# Antibody mutations at an acidic, partly hydrophobic helical surface

This site mixes exposed aliphatic side chains with numerous carboxylates, so a binder must cover hydrophobic patches while accommodating the negative charge around them. The target is a nucleotidyltransferase domain-containing protein from Desulfurococcaceae, and the binder is an antibody Fv. All structures and binding outcomes here are computed rather than measured.

Target sequence: MEKLELLKRWREFSLIVAKAAKEILRDSLKAVYVVGSIAEGKATVYSDIDIAIVVNSIELKNIDVAIDIKLKAEELGLPINTPLDIKIITEDEFRKYLGKIYRKAIEIQIDGKQQLSEHL

Starting Fv: VH: EVQLVESGGGLVQPGGSLRLSCAASGLPLSGSWMRWVRQAPGKGLEWVSLIDLNGSTDYADSVKGRFIISRHNSKNILYLQMNSLRAEDTAVYFCARFFPFMGGDVWGQGTAVTVSA VL: DIQLTQSPSFLSASVGDRVTITCRASQGIIRRLAWYQQKPGRAPKLLIYAAYYLKSGVPSRFSGSGSGTVFTLTISSLQPEDFATYYCQQSYNNSSTFGQGTKLEIK

Predicted starting complex, target first:
């Protein structure tokens, strides 16, 4: 399965990542967003699925937390070769980045419904 | 720099109690998955207890009902209260940060507990 | 509970040898297996997680493979500092069972 076909399924894969993040982080998870070129509608074959995982504590801003979330997502059905970039950020960082490096953000909803919302 | 330092080990009689401490620096315990793991002399590693990110706890069957894991957020100390101690609890006790999938990436040096008459 | 059985329990090898240690789980654990190195009087050190990912700072001569119930740790060219006891550990459930260990000695 080629990278372009994986990128077309970004909604499905971002939901899997969001469910994984909720299982790992529980109440410390505040939100999950798709950002970057996919959120802006500018994706190419060289793009990644950029996911911002918003947490309530700077102590969770750790690459090993992102690794653990990716490993859980793989168990939930995420293909290993998915072109994925997971960043852990705080609520303050997300507010600071929105409208700047995060020109658009698409929120992923987990609670038994799939909802998408845009933030500018 | 992340460091875990255990203390509170010693010699105790069967039926006695000890409280182990694990002081963390460079790592806030309130945002961490933590475990106690023990190693009897000349033996392998055995998990003892865990406390997860949200404060939920679990215990090995061999210590359930006798040991209590807890943490003090403002002091940044993890505790293991050990009650009704038995000879088979004799071990070096380690505290560690244990990511759910990755495992134990930061460990203390261990504190020795000896239970004998 | 999930039992992990390592083989061999004891291994003697020379510097430069290729060494393989096997861990067998009593049930499927997907890829939820870690490998640790422990030297006498020291805390364990994480080498491999999720069966085959190398922890940062671990030399590339270490590698892991396997899934389901059978997993291997390989040292491609044994060095003097690799003399230690090696443990596998499952993270499939809270019990976090460790294997019994493999003591690696240098001939």
């Amino acid at each position: 399965m080629e990278k372009l076909e994986l990128l077309k399924r970004w909604r499905e894969f971002s939901l899997i990542v969001a469910k994984a993040a909720k299982e790992i982080l529980r109440d410390s998870l505040k939100a999950v967003y798709v950002v970057g070129s996919i959120a802006e509608g500018k994706a190419t074959v060289y793009s990644d699925i950029d996911i911002a995982i918003v947490v309530n504590s700077i102590e969770l801003k750790n690459i090993d937390v992102a690794i653990d979330i990716k490993l859980k997502a793989e168990e939930l059905g995420l293909p290993i070769n998915t072109p994925l970039d997971i960043k852990i950020i705080t609520e303050d960082e997300f507010r600071k980045y929105l409208g700047k490096i995060y020109r658009k953000a698409i929120e992923i909803q987990i609670d038994g419904k799939q909802q998408l919302s845009e933030h500018l | 720099e992340v460091q875990l330092v255990e203390s509170g080990g010693g010699l105790v009689q069967p039926g006695g109690s000890l409280r182990l401490s694990c002081a963390a620096s460079g790592l806030p315990l309130s945002g961490s998955w933590m475990r106690w793991v023990r190693q009897a002399p000349g033996k392998g590693l055995e998990w003892v207890s865990l406390i997860d990110l949200n404060g939920s706890t679990d215990y090995a069957d061999s210590v359930k009902g006798r040991f209590i894991i807890s943490r003090h957020n403002s002091k940044n100390i993890l505790y293991l209260q050990m009650n009704s101690l038995r000879a088979e609890d004799t071990a070096v006790y380690f505290c560690a940060r244990f990511f759910p999938f990755m495992g134990g990436d930061v460990w203390g040096q261990g504190t020795a507990v000896t239970v004998s008459a | 509970d999930i039992q992990l059985t390592q083989s061999p329990s004891f291994l003697s090898a020379s510097v430069g040898d290729r060494v393989t240690i096997t861990c067998r789980a009593s049930q499927g654990i997907i890829r939820r297996l870690a490998w640790y190195q422990q030297k006498p009087g020291r805390a364990p050190k994480l080498l491999i997680y999720a069966a085959y990912y190398l922890k940062s700072g671990v030399p590339s001569r270490f590698s892991g493979s396997g899934s389901g119930t059978v997993f291997t740790l390989t040292i491609s060219s044994l060095q003097p500092e690799d003399f230690a006891t090696y443990y596998c550990q499952q993270s499939y459930n809270n019990s976090s069972t460790f294997g019994q260990g493999t003591k690696l000695e240098i001939k």

H: and L: mark heavy- and light-chain residues, numbered sequentially along each chain. Unprefixed residues belong to the target. Each step is compared with the parent sequence, the best design up to that point.

Initially, CDR-H3 lies against the helix spanning D64 to E75, with H:F101 touching I24, D68, L71, K72 and E75. The other heavy-chain loops reach I24, L25, E59 and L60, while the light chain surrounds L71, E74 and E75.

## Step 1: H:R97M and L:R31E

With H:R97M and L:R31E, predicted affinity is much lower. In the parent sequence, H:R97 of CDR-H3 only grazes N62, while L:R31 of CDR-L1 forms a salt bridge with E74. Glutamate there would face a like charge, a plausible penalty, although the variant cannot be placed reliably on the target. Both mutations are dropped.

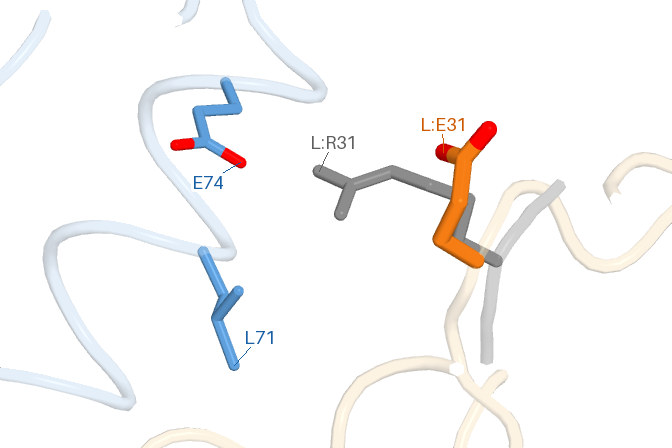
L:R31E near L71 and E74, overlaid on the parent pose, with the old side chain gray, the new one orange and target residues blue. The close-ups each come from a single predicted structure, whose polar contacts are dashed; some don't hold up in repeat predictions, and the text doesn't count them.

## Step 2: H:P100G and L:Y53R

H:P100G with L:Y53R is expected to reduce affinity sharply. The CDR-H3 proline rests on I24 and the CDR-L2 tyrosine on L71. Glycine may loosen the loop, and arginine may cover leucine less well, but no dependable pose emerges to test either idea. The parent sequence stays.

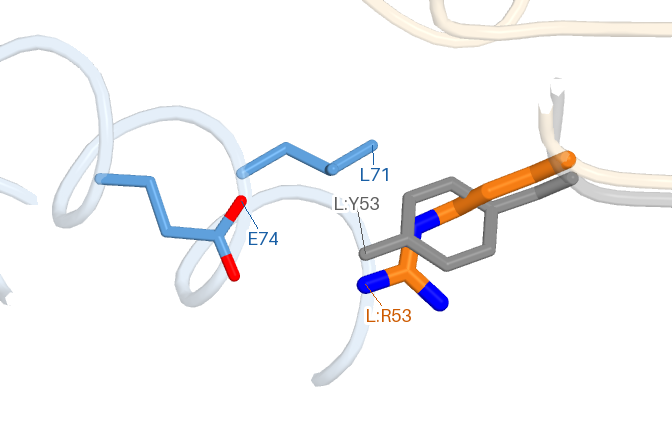
L:Y53R beside L71 and E74.

## Step 3: H:P28V, H:R97S and L:Y53T

After H:P28V, H:R97S and L:Y53T, the modelled interaction gets far weaker. H:P28 in CDR-H1 originally contacts E59, and the other mutations remove the charge near N62 and the ring over L71. The variant's binding mode is uncertain, leaving the cause unresolved, and it is discarded.

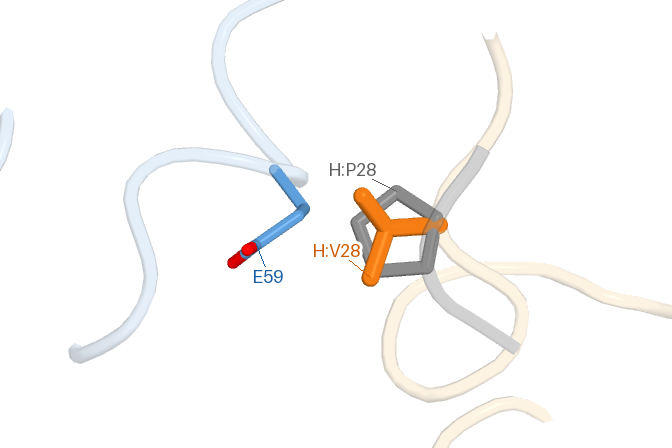
H:P28V next to E59.

## Step 4: H:R97K and L:Y53H

H:R97K and L:Y53H leave predicted binding essentially unchanged. Lysine grazes N62 as arginine does, while histidine retains only marginal contact with L71. Preserving a positive charge and an aromatic ring may explain why this pair is tolerated where the earlier replacements are not. Neither is carried forward.

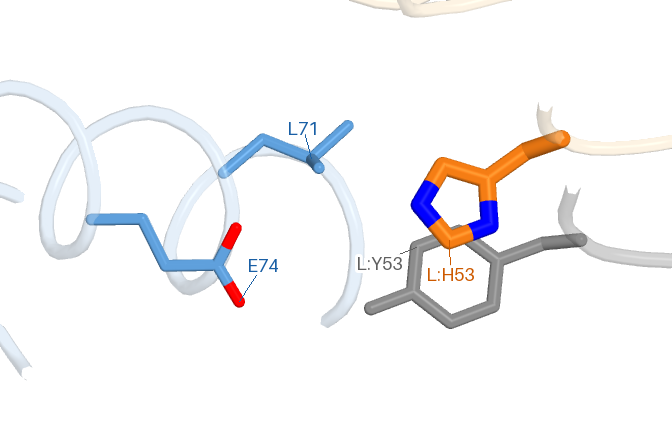
L:Y53H with L71 and E74.

## Step 5: H:F99W and L:Y49L

Predicted binding is greatly reduced by H:F99W and L:Y49L. H:F99 in CDR-H3 sits against D64 and V65, and the framework residue L:Y49 covers I67 and L71. Tryptophan may be too bulky for its space, though the model yields no trustworthy complex to confirm this. The pair is set aside.

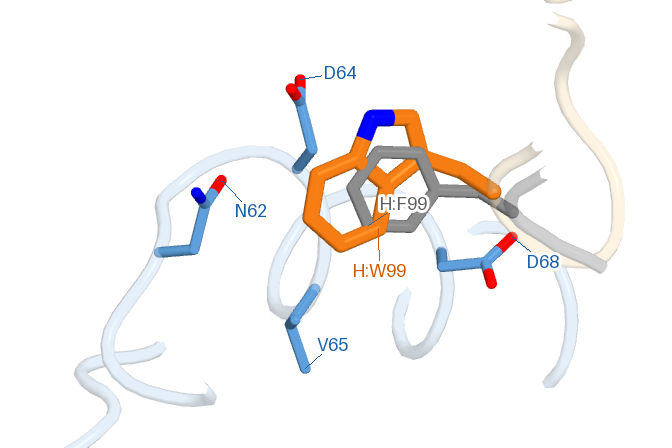
H:F99W among N62, D64, V65 and D68.

## Step 6: H:G31D, L:R31G and L:Y53L

Combining H:G31D, L:R31G and L:Y53L makes the modelled interaction much weaker. Aspartate replaces a CDR-H1 glycine that skims L60, bringing negative charge near E59. The light chain gives up both the arginine paired with E74 and a ring on L71. Any of these could matter, and the new contacts are uncertain. None is retained.

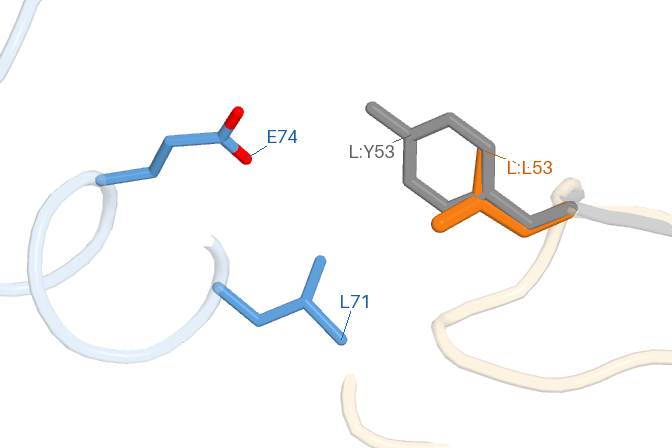
L:Y53L near L71 and E74, overlaid on the parent pose.

## Step 7: H:M102S and L:A50L

For H:M102S with L:A50L, predicted affinity is lower. The CDR-H3 methionine contacts D64 and I67 and hydrogen-bonds to D68 through its backbone, while L:A50 in CDR-L2 abuts L71. Serine offers less nonpolar surface and leucine may crowd L71, but no reliable pose supports either explanation. The parent sequence stands.

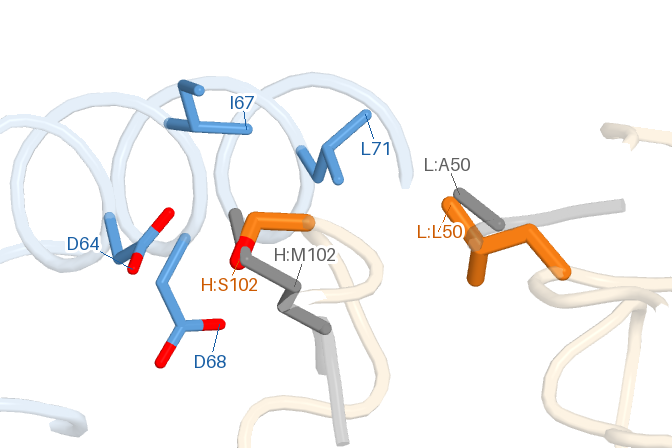
H:M102S and L:A50L with D64, I67, D68 and L71.

## Step 8: H:P28S and H:D105I

H:P28S and H:D105I are expected to enhance affinity. Serine keeps the contact with E59. In CDR-H3, an aspartate close to D64 becomes an isoleucine that just brushes it, so relief of charge repulsion is a likely contributor. H:P100 gains contact with D68, while H:W33 loses V65 and L:K55 loses its salt bridge with D64. This variant becomes the parent sequence.

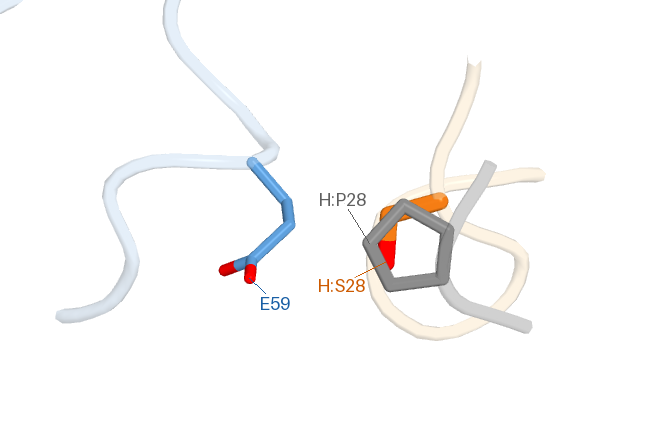
H:P28S next to E59.

## Step 9: H:L53K and H:F99Y

The modelled interaction gets far weaker with H:L53K and H:F99Y. Lysine puts a charge where the CDR-H2 leucine initially meets L25 and L60, and tyrosine adds a hydroxyl near D64 and V65. Both may be costly to bury, although the variant has no well-defined pose. Neither is kept.

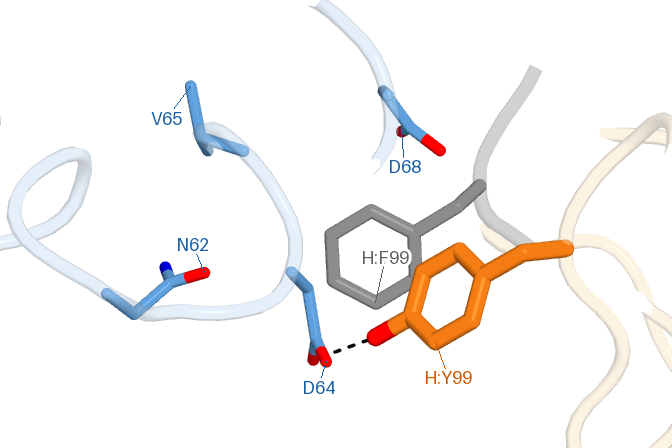
H:F99Y among N62, D64, V65 and D68.

## Step 10: H:G31L, H:F99L and H:F101Y

Predicted affinity is about the same after H:G31L, H:F99L and H:F101Y. H:L31 makes firmer contact with E59 than glycine does, while H:L99 keeps D64 but loses V65. H:Y101 preserves the phenylalanine's contacts and adds hydrogen bonds to K72 and E75, and the L:K55 salt bridge returns. Gains and losses may cancel, or the new polar bonds may merely replace bonds to water. The parent sequence is retained.

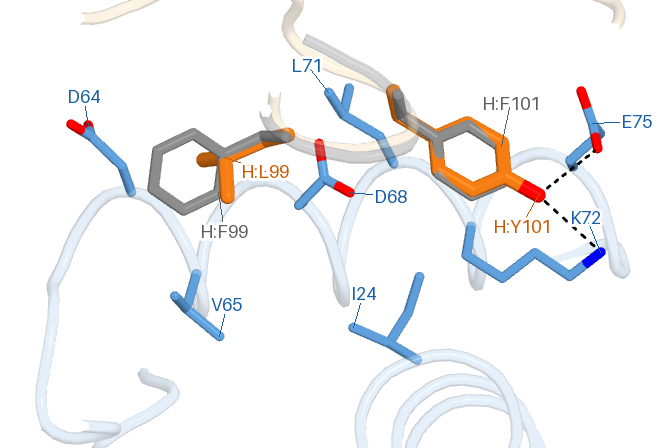
H:F101Y and H:F99L with I24, D64, V65, D68, L71, K72 and E75.

## Step 11: H:F101H and L:R32Y

With H:F101H and L:R32Y, predicted binding is reduced. Histidine keeps the backbone hydrogen bond to D68 but no longer reaches I24 or E75. In CDR-L1, tyrosine contacts L71 and E75 and hydrogen-bonds to their backbone, removing both the arginine's repulsion with K72 and its salt bridge to E75. The smaller ring at H:101 and the lost ion pair could each contribute. Both mutations are dropped.

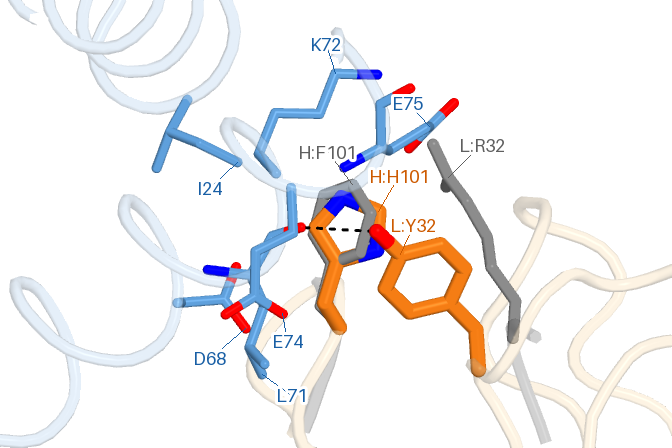
H:F101H and L:R32Y with I24, D68, L71, K72, E74 and E75.

## Step 12: H:G31Y and L:I30K

The modelled interaction gets stronger with H:G31Y and L:I30K. Where glycine only skims E59 and L60, tyrosine lies against both and reaches S57. The CDR-L1 lysine contacts E75 as isoleucine does, without forming a salt bridge. Wider coverage and added positive charge near an acidic patch may both help. The pair enters the parent sequence.

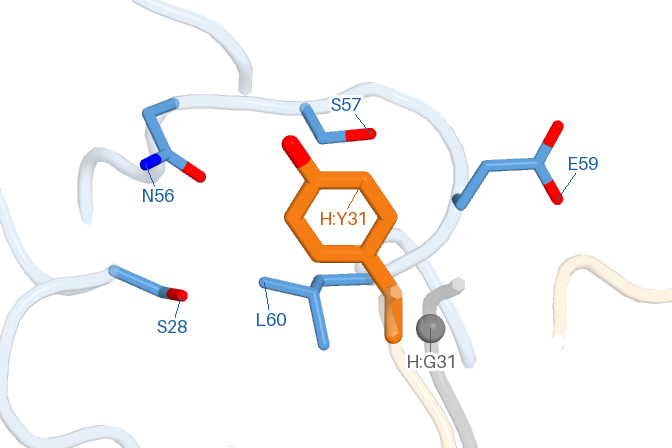
H:G31Y with S28, N56, S57, E59 and L60.

## Step 13: H:N54S and H:M102K

H:N54S and H:M102K give a much lower predicted affinity. In CDR-H2, serine loses the asparagine's faint contact with R26. Lysine keeps the backbone bond to D68 and forms a salt bridge with D64, but gives up methionine's packing against D64 and I67. H:L53 also separates from L25, and H:P100 from I24. The ion pair apparently cannot repay the lost nonpolar contacts, and the variant is discarded.

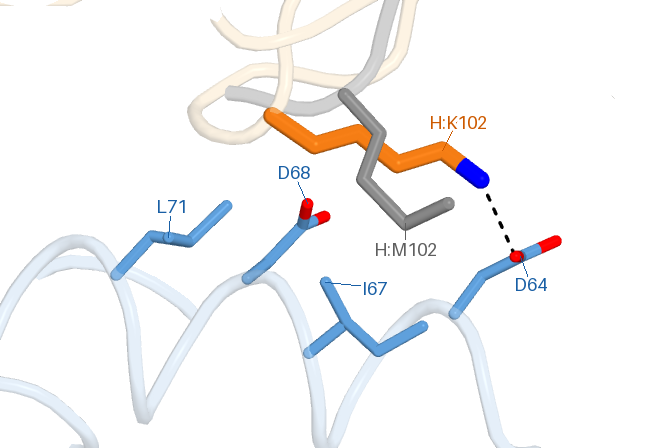
H:M102K with D64, I67, D68 and L71.

## Step 14: H:P100T, L:Y49G and L:A50S

Predicted binding is improved by H:P100T, L:Y49G and L:A50S. Threonine loses I24 and only brushes D68, glycine abandons I67 and L71, and serine stays against L71. Meanwhile, the unmutated L:Y52 engages L71 and I80 and hydrogen-bonds to E74, which loses its bonds to L:R31 and L:Y53. Removing the bulk of L:Y49 may let CDR-L2 settle differently, which leucine in step 5 might not allow, but no single mutation can be credited. All three are carried forward.

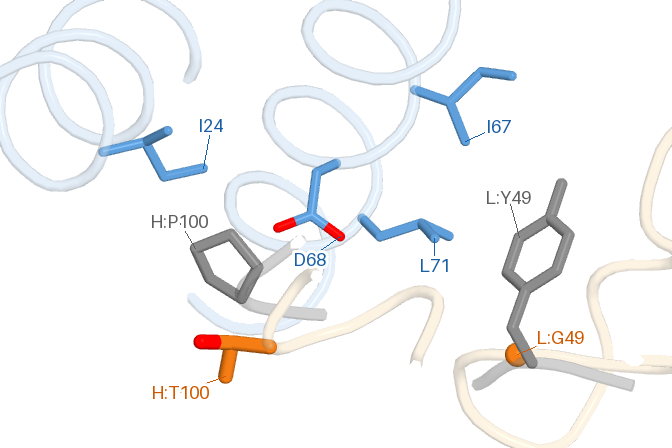
H:P100T and L:Y49G with I24, I67, D68 and L71.

## The resulting design

The step 14 variant is the best overall, with a confidently modelled interface and far higher predicted affinity than the starting Fv. It carries H:P28S, H:G31Y, H:P100T, H:D105I, L:I30K, L:Y49G and L:A50S.

Final Fv: VH: EVQLVESGGGLVQPGGSLRLSCAASGLSLSYSWMRWVRQAPGKGLEWVSLIDLNGSTDYADSVKGRFIISRHNSKNILYLQMNSLRAEDTAVYFCARFFTFMGGIVWGQGTAVTVSA VL: DIQLTQSPSFLSASVGDRVTITCRASQGIKRRLAWYQQKPGRAPKLLIGSAYYLKSGVPSRFSGSGSGTVFTLTISSLQPEDFATYYCQQSYNNSSTFGQGTKLEIK

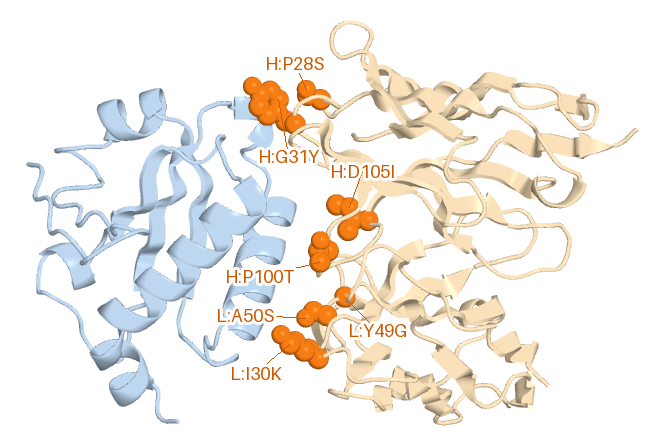
The final complex, with the target pale blue, the binder pale orange and side chains that differ from the start as orange spheres.

## What the predictions favor

The predictions favor a hydrophobic CDR-H3 along the helix from D64 to E75. This means phenylalanine or possibly leucine at H:99, phenylalanine or tyrosine at H:101, methionine at H:102 and an uncharged residue at H:105, with the backbone of H:101 and H:102 bonded to D68.

Around this core, they favor tyrosines at L:52 and L:53 over L71, with small residues at L:49 and L:50. H:W33 and H:L53 cover I24 and L25, and H:Y31 spans S57, E59 and L60. Positive residues at L:30 and L:32 suit the edge near E75, and H:97 tolerates lysine in place of arginine.

The apparent liabilities are carboxylates facing D64, E59 or E74, side chains larger than phenylalanine at H:99, and lysine in place of the hydrophobic residues at H:53 or H:102. Extra hydrogen bonds or salt bridges do not reliably raise predicted affinity. Because every step combines mutations, these preferences at individual positions remain inferences.